Q: Two sequences frame this discussion. What does the designed protein, a 93-residue minibinder, have to hold on to?
Target, SKA complex subunit 2: MEAEVDKLELMFQKADSDLDYLQYRLEYEVKTNHPHSAGEKNAVTVLKELSAIKSRYQALCARFKAVSVEQKETKSCICATLNKTMTMIQELQKQTNLELTLLTEEEKAATEPLKSHMPD
Starting binder: HRDRDRDRDRRRERRRDRRRRLRKQRELIDMIEELIEEIIDLLDLVARLLPPGSPLTKEIVDVLREVIGILRIALRITRVFVRETKEEAKLDN

In silico complex, binder last:
Amino acid sequence: MEAEVDKLELMFQKADSDLDYLQYRLEYEVKTNHPHSAGEKNAVTVLKELSAIKSRYQALCARFKAVSVEQKETKSCICATLNKTMTMIQELQKQTNLELTLLTEEEKAATEPLKSHMPD
Amino acid sequence: HRDRDRDRDRRRERRRDRRRRLRKQRELIDMIEELIEEIIDLLDLVARLLPPGSPLTKEIVDVLREVIGILRIALRITRVFVRETKEEAKLDN
Repeated sequence: MEAEVDKLELMFQKADSDLDYLQYRLEYEVKTNHPHSAGEKNAVTVLKELSAIKSRYQALCARFKAVSVEQKETKSCICATLNKTMTMIQELQKQTNLELTLLTEEEKAATEPLKSHMPD
Repeated sequence: HRDRDRDRDRRRERRRDRRRRLRKQRELIDMIEELIEEIIDLLDLVARLLPPGSPLTKEIVDVLREVIGILRIALRITRVFVRETKEEAKLDN
């Protein structure tokens, strides 16, 4: 029991540190310009990773709700918060798909006029 | 004597239950770490593949800020569950 709890406390410390790093990375990405690769695959790749995050978050929520019911009577506030965040992820997926569609159409439009201006 | 045997069996059952709960709590922390790794991968993609300051970048960052906040809350609550399980074990001794 004591040794298992000690291992879990180390895991908590690591997870806290990782979350601090993520918070720093989020603020860094908002403030900093980066070189980036061009290409229509960019939005598709981002969308695939967002879908992976959604799937893992859904699994985490399901497991946490099961543990919460087992450990304490009702964690309804926590469950509501998890569901609200799931809705936000779903809305982001919809917005990302709309932007992917717009980017793809813009790339096609830019390519077609360029090809038209360079006839053989 | 019968009462002592029944109390011993109930203590043994409670110990098994506490160990099961700790395993489930460990699984939650592992799932949080896996999600952290996926979020890092997404941020790496955003940094390489999307224009800085794009509307999509801002929306992704806003959503991830909320997800990270929820992960902190989930982590803290799971830690409380672990500490409660430890305190229950002390009372059984």

A: The target is a helical protein that helps chromosomes stay attached to the mitotic spindle. The binder has two helices joined by a loop. On helix 1, L28, M31, L35 and L42 face a greasy strip on the target that includes I53, Y57, L60, F64 and V67. Charged pairs flank it: the binder's K24 with the target's E70, E27 with R63, and E34 and E38 with R56. Helix 2 adds F81 against the target's V67, S68 and Q71, and V82 against V5, L8 and F12. Both the complexes and the verdicts on binding come from structure prediction and the scores of the predicted interfaces, not from experiment.

Q: Trial 1 is R26->F, in the binder's helix 1. R26 lies along the target's L8 and M11. In the computational model, does the mutation tighten or loosen the complex?

A: Neither; the modelled complex is about as strong as before, and the starting design stays the incumbent. F26 touches the target's E4 and K7 as well as L8 and M11. Arginine's long chain already covers L8 and M11, which may be why the ring adds so little.

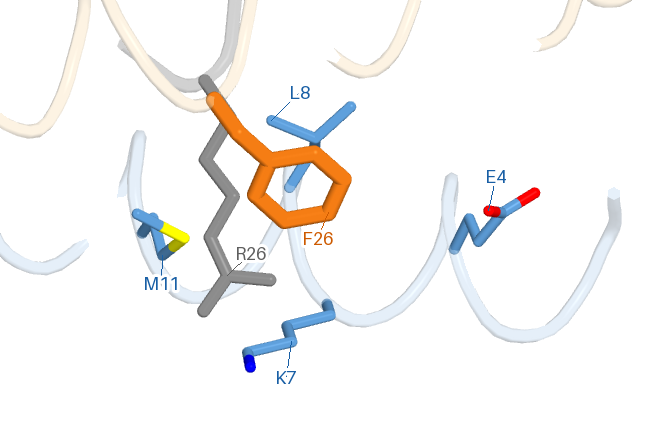
R26->F in close-up, with the old side chain gray, the new one orange and the target's E4, K7, L8 and M11 blue. Throughout, dashed lines are the polar contacts of just the one model drawn; some don't hold up in repeat predictions, and the text doesn't count them.

Q: Trial 2 is E84->V, in helix 2 of the binder, where E84 has no steady contact with the target. Keep or toss, binding-wise?

A: Either. Predicted binding is essentially unaffected, and the incumbent stands. V84 finds no steady partner on the target either, so a change of charge here probably has little to act on.

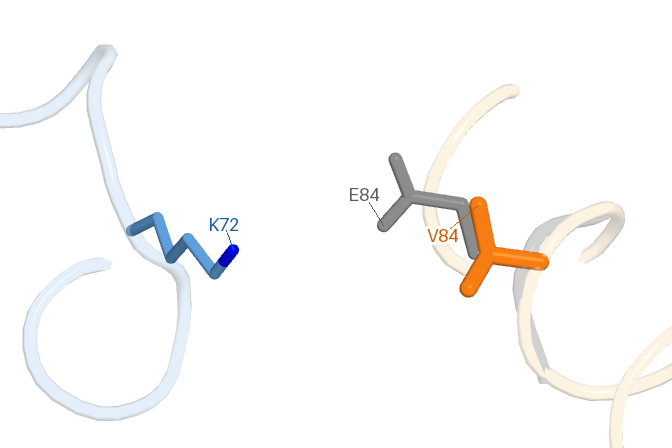
E84->V in close-up, with the target's K72.

Q: Trial 3 combines E27->K, I70->V, A74->E and F81->P. In the incumbent, E27 pairs with the target's R63, I70 sits against Y57, T81 and T85, A74 touches F64, and F81 covers V67, S68 and Q71. Does the set strengthen binding to the target?

A: No, binding is predicted to get weaker, and the incumbent stays. The model doesn't settle on a reliable placement, so no new contacts can be read. K27 would set positive charge against the target's R63, a plausible part of the harm, but the four mutations can't be separated.

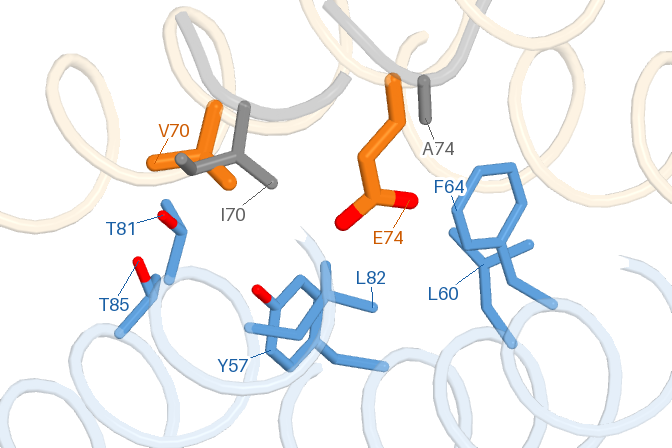
I70->V and A74->E, laid onto the earlier design's pose, near the target's Y57, L60, F64, T81, L82 and T85.

Q: Trial 4 is I68->M, in helix 2. I68 nestles against the target's L22 and L26. Does this make a weaker binder?

A: No, a much stronger one, by prediction, and I68->M joins the incumbent. M68 keeps L22 and L26 and adds the target's Q23. Methionine's longer, flexible chain may explain that reach, though one extra contact hardly accounts for so large a gain.

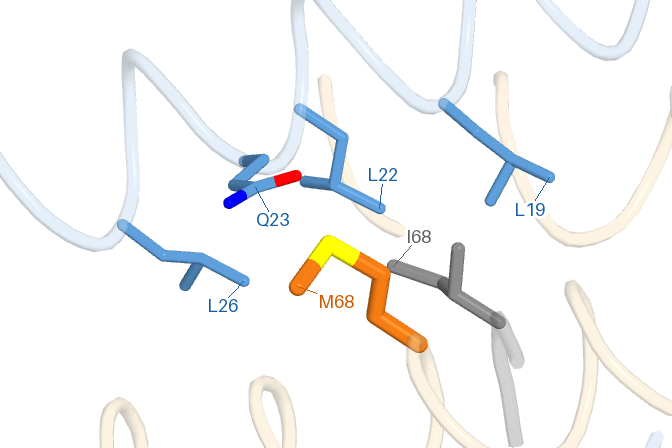
I68->M in close-up, with the target's L19, L22, Q23 and L26.

Q: Trial 5 is A74->I, also in helix 2. A74 meets only the target's F64. Gain, loss or no change?

A: A predicted gain, and A74->I is carried forward. I74 still meets the target's F64 and now reaches L60 and L82 too. The likely reason is size: a bulkier greasy side chain covers more of a greasy surface.

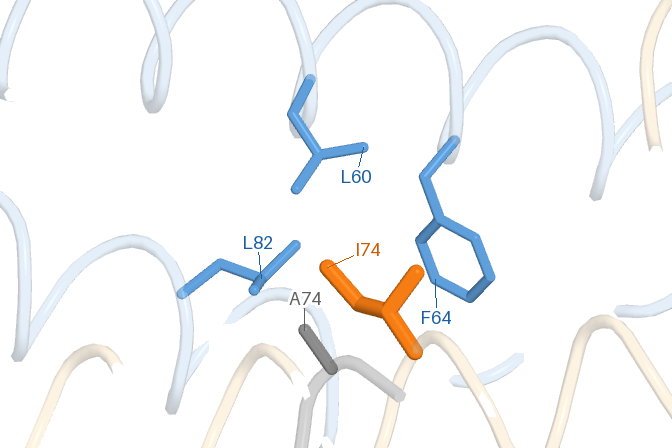
A74->I in close-up, with the target's L60, F64 and L82.

Q: Trial 6 combines R20->F, L22->Q, L50->E and V82->L. R20 forms a salt bridge with the target's E70. L22 rests on M1, E4 and V5, the loop's L50 on N42 and V46, and V82 on V5, L8 and F12. Does the set tighten or loosen the modelled complex?

A: It loosens the complex badly, according to the model, and the incumbent is unchanged. F20 only grazes the target's E70, Q22 has faint contact with E4, V5 and L8, and E50 just brushes H36. L82 still sits well, on L8, E9 and F12. Swapping two greasy leucines for polar Q and charged E probably hurts, but no single mutation is isolated.

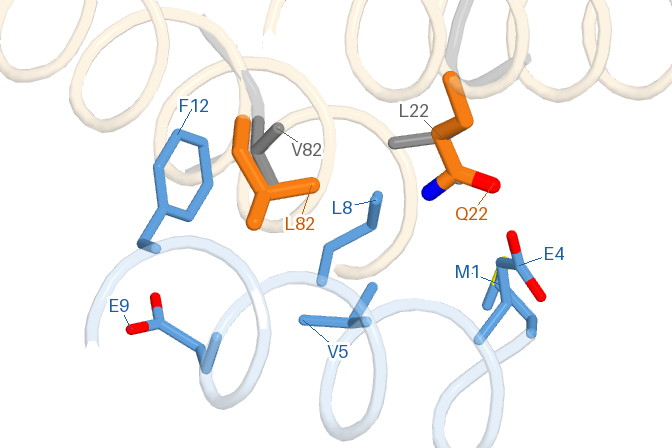
V82->L and L22->Q in close-up, with the target's M1, E4, V5, L8, E9 and F12.

Q: Trial 7 combines L42->I, L50->I, L56->V and L71->F. L42 contacts the target's V46, L50 and I53; the binder's own L50 contacts N42 and V46; L56 contacts A43, and L71 contacts L19. Keep or toss?

A: Toss; predicted binding worsens greatly, and the incumbent stays. The binder moves on the target. I42 now meets R56 and L60, I50 meets R25, L26 and E29, V56 has only slight contact, and F71 spans L19, Y57 and L60. The salt bridge from the binder's K24 to the target's E70 is lost. The contacts don't show which mutation causes the move.

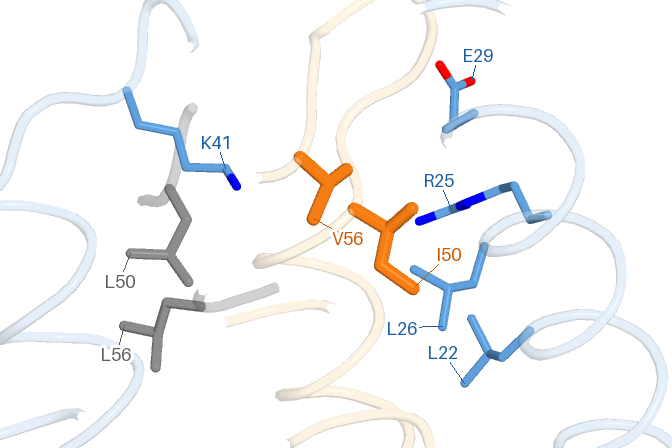
L50->I and L56->V, with the old binder laid onto the new pose, near the target's L22, R25, L26, E29 and K41.

Q: Trial 8 combines R21->K, V67->Q, F81->M and T85->S. R21 and T85 each hydrogen-bond to the target's Q71. V67 touches Y57 and T85. F81 covers V67, S68, Q71 and E73, and its backbone also bonds to Q71. Does the set strengthen binding?

A: No, binding is predicted to weaken, and the incumbent holds. K21 touches Q71 without the hydrogen bond, Q67 keeps only the target's Y57, M81 keeps only S68, and S85 has no steady contact. Losing the broad aromatic ring at 81 may matter, but the trial doesn't isolate it.

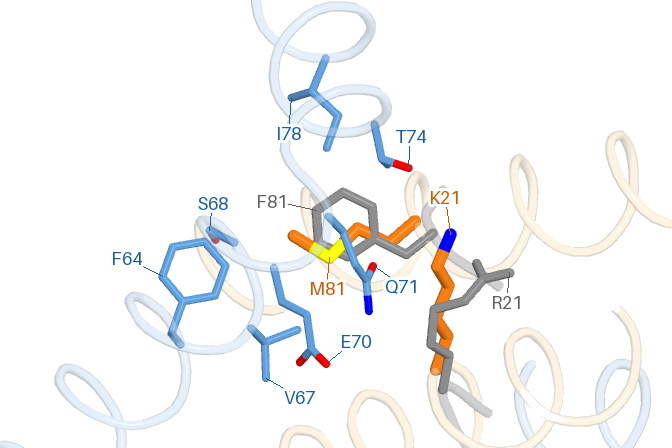
F81->M and R21->K in close-up, with the target's F64, V67, S68, E70, Q71, T74 and I78.

Q: Trial 9 is L49->N, near the end of helix 1. L49 sits against the target's N42, T45 and V46, and its backbone bonds to N42. Does this make a weaker binder?

A: No, predicted binding is about the same, and the incumbent keeps L49. The side chain of N49 hydrogen-bonds to the backbone of the target's N42, while the greasy contacts go. One polar bond may roughly offset them.

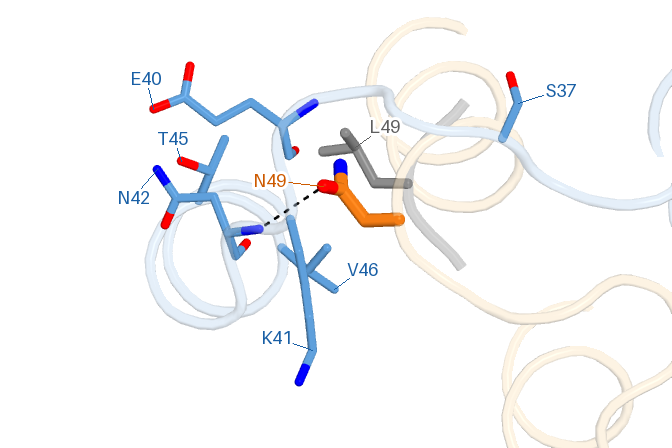
L49->N in close-up, with the target's S37, E40, K41, N42, T45 and V46.

Q: Trial 10 is M31->Q, in mid-helix 1. M31 lies over the target's A59, L60 and R63. Gain, loss or no change?

A: No real change is predicted, and M31 stays in the incumbent. Q31 gives up the target's A59 and L60 but hydrogen-bonds to R63. That polar contact plausibly makes up for the lost greasy ones.

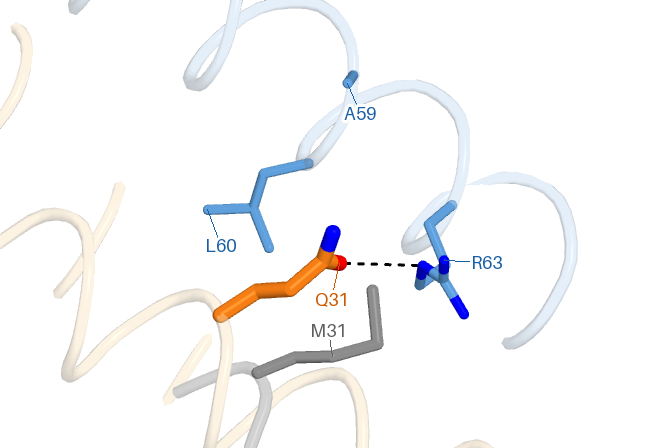
M31->Q in close-up, with the target's A59, L60 and R63.

Q: Trial 11 returns to position 26 with R26->K. R26 still touches the target's L8 and M11, with the like charge of K7 nearby. Does the mutation tighten or loosen the modelled complex?

A: Neither; the model sees about the same strength, and the incumbent is unchanged. K26 touches the same L8 and M11. Lysine is also long and positively charged, so little changes.

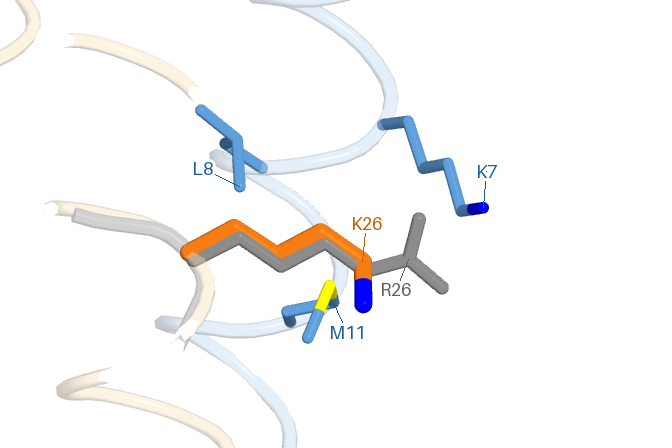
R26->K in close-up, with the target's K7, L8 and M11.

Q: Trial 12 combines A47->M, L50->I, R83->K and E84->P. A47 has slight contact with the target's E29, H34 and P35. The binder's L50 rests on N42 and V46, R83 pairs with E9, and E84 sits near the like charge of E73. Keep or toss?

A: Toss; binding is predicted to be far worse, and the incumbent remains. The binder shifts. M47 now presses on the target's D18, Y21 and L22, I50 keeps N42 and V46, and K83 and P84 have no steady contact. Methionine is much bulkier than alanine and may help force the shift, but the set leaves the cause open.

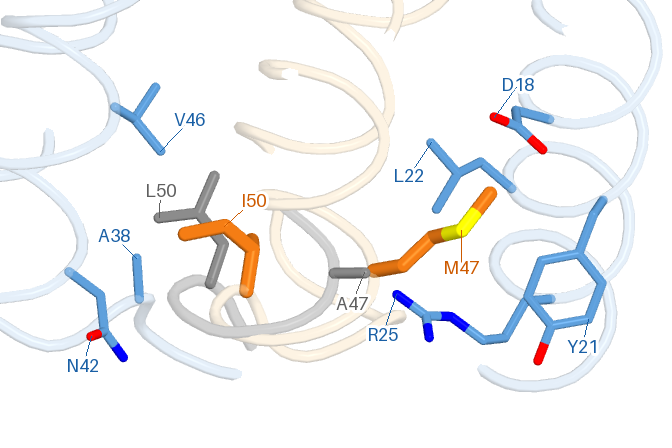
L50->I and A47->M, with the old binder laid onto the new pose, near the target's D18, Y21, L22, R25, A38, N42 and V46.

Q: Trial 13 is I32->L, in helix 1. I32 touches the target's L60. Does this strengthen binding?

A: No, predicted binding stays about the same, and the incumbent keeps I32. L32 meets the same L60. The two side chains are equally greasy and alike in size, which fits the result.

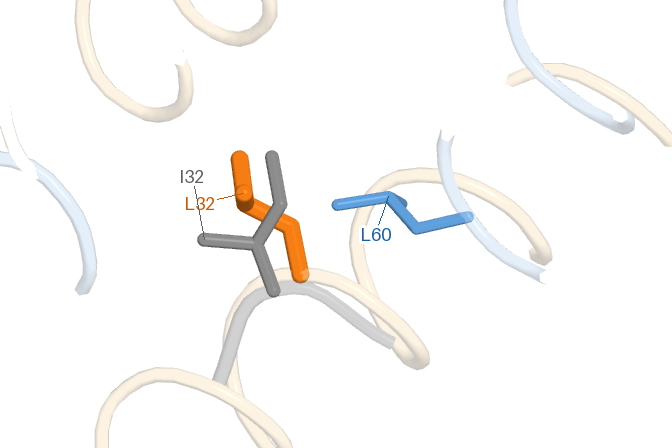
I32->L in close-up, with the target's L60.

Q: Trial 14 combines I29->V, P52->S, L64->M and I77->K. I29 touches the target's M11 and F12, the loop's P52 touches N33, L64 touches L26, and I77 touches F64 and I78. Does the set make a weaker binder?

A: Yes, weaker, by prediction, and the incumbent stays. The pose moves. V29 adds the target's L8, S52 bonds to the backbone of T32, and M64 adds M88, but K77 has no steady contact. The binder's E27 also loses its salt bridge with R63. A charged lysine suits greasy F64 and I78 poorly, a likely but unproven contributor.

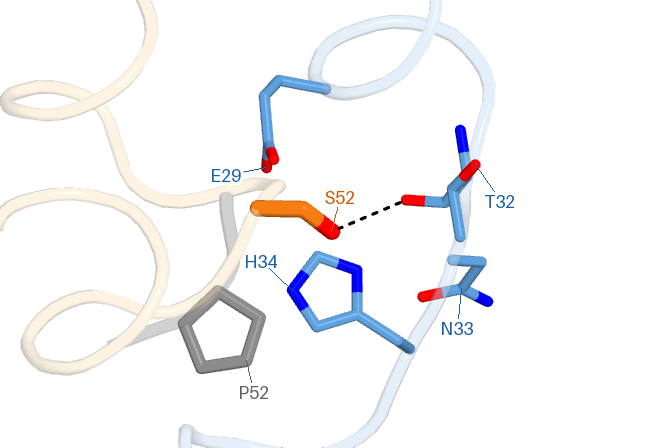
P52->S, with the old binder laid onto the new pose, near the target's E29, T32, N33 and H34.

Q: Trial 15 combines R21->K, E33->D, E59->W and I77->G. R21 hydrogen-bonds to the target's Q71. E33 pairs with K14 and bonds to the backbone of A15, E59 touches L92, and I77 touches F64 and I78. Gain, loss or no change?

A: A predicted loss, with the incumbent unchanged. K21 touches Q71 without the bond, D33 keeps only an unfavorable closeness to the target's D18, W59 spreads over E91, L92 and Q95, and G77 touches nothing steadily. Glycine has no side chain to cover F64, which may contribute, but the blame can't be divided.

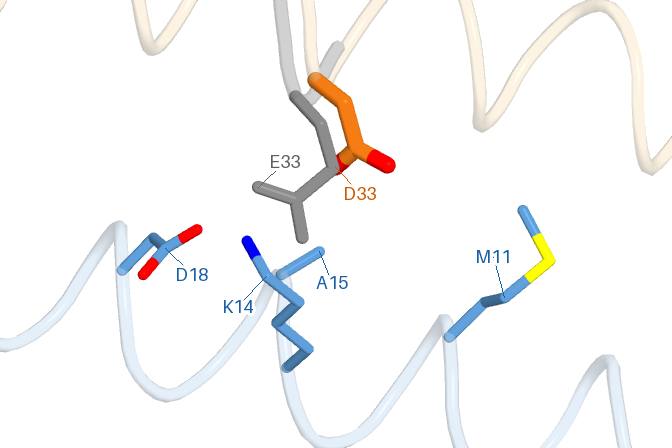
E33->D in close-up, with the target's M11, K14, A15 and D18.

Q: Trial 16 combines E38->D, I40->N, I70->G and F81->W. E38 pairs with the target's R56 and touches I53, with the like charge of E49 close by. I40 touches Y21, I70 touches Y57, T81 and L82, and F81 covers V67, S68, Q71 and E73. Does the set tighten or loosen the modelled complex?

A: It tightens the complex, by prediction, and all four mutations enter the incumbent. D38 keeps the salt bridge with R56, and N40 and G70 have no steady contact. W81 covers the target's F64, V67, S68 and Q71. Tryptophan's larger aromatic surface may help, though the trial doesn't isolate it.

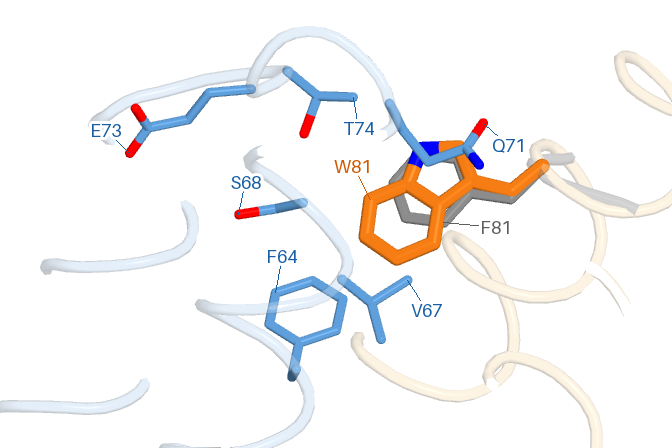
F81->W in close-up, with the target's F64, V67, S68, Q71, E73 and T74.

Q: Which design stands at the end?

A: The one from trial 16, which also carries I68->M and A74->I. It is predicted to bind far better than the starting design.
Final binder: HRDRDRDRDRRRERRRDRRRRLRKQRELIDMIEELIEDINDLLDLVARLLPPGSPLTKEIVDVLREVMGGLRIILRITRVWVRETKEEAKLDN

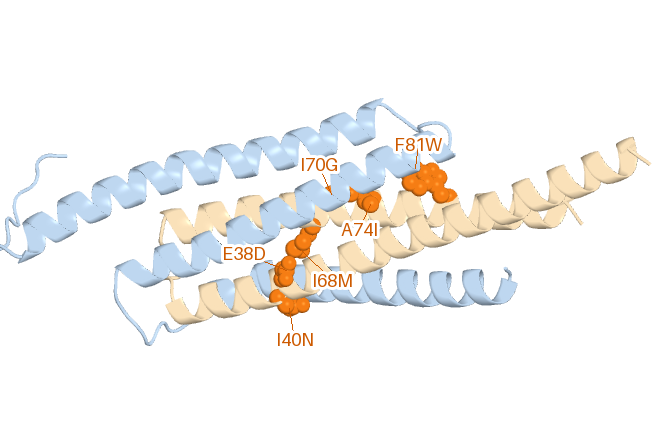
The whole final complex, with the target pale blue, the binder pale orange and the side chains that differ from the start shown as orange spheres.

Q: So what does this target want from a binder?

A: The confident contacts of the final model all fall between the target's N42 and Q71. There, the predictions favor a greasy core on helix 1, with L28, I32, L35, I39 and L42 against I53, Y57, L60 and F64. Positions 31 and 49 also accept a polar side chain that can hydrogen-bond.

On helix 2, position 74 favors a bulky greasy side chain, the clearest lesson because A74->I was tried alone. Position 68 favors methionine, also tried alone, though its contacts explain the gain only partly. At 81 a broad aromatic looks best: W came in a winning set, P and M in losing ones. At 77, isoleucine is the safer choice, since K and G both came in losing sets.

Charge should complement the target: a positive K24 for E70, a negative E27 for R63, and a negative residue at 38 for R56. Things to avoid, with less certainty because they were tried only in groups, are reversing the charge at 27, replacing the loop's L50, and putting proline in helix 2. Positions 26 and 84 tolerated the single changes tried, so they offer little to gain.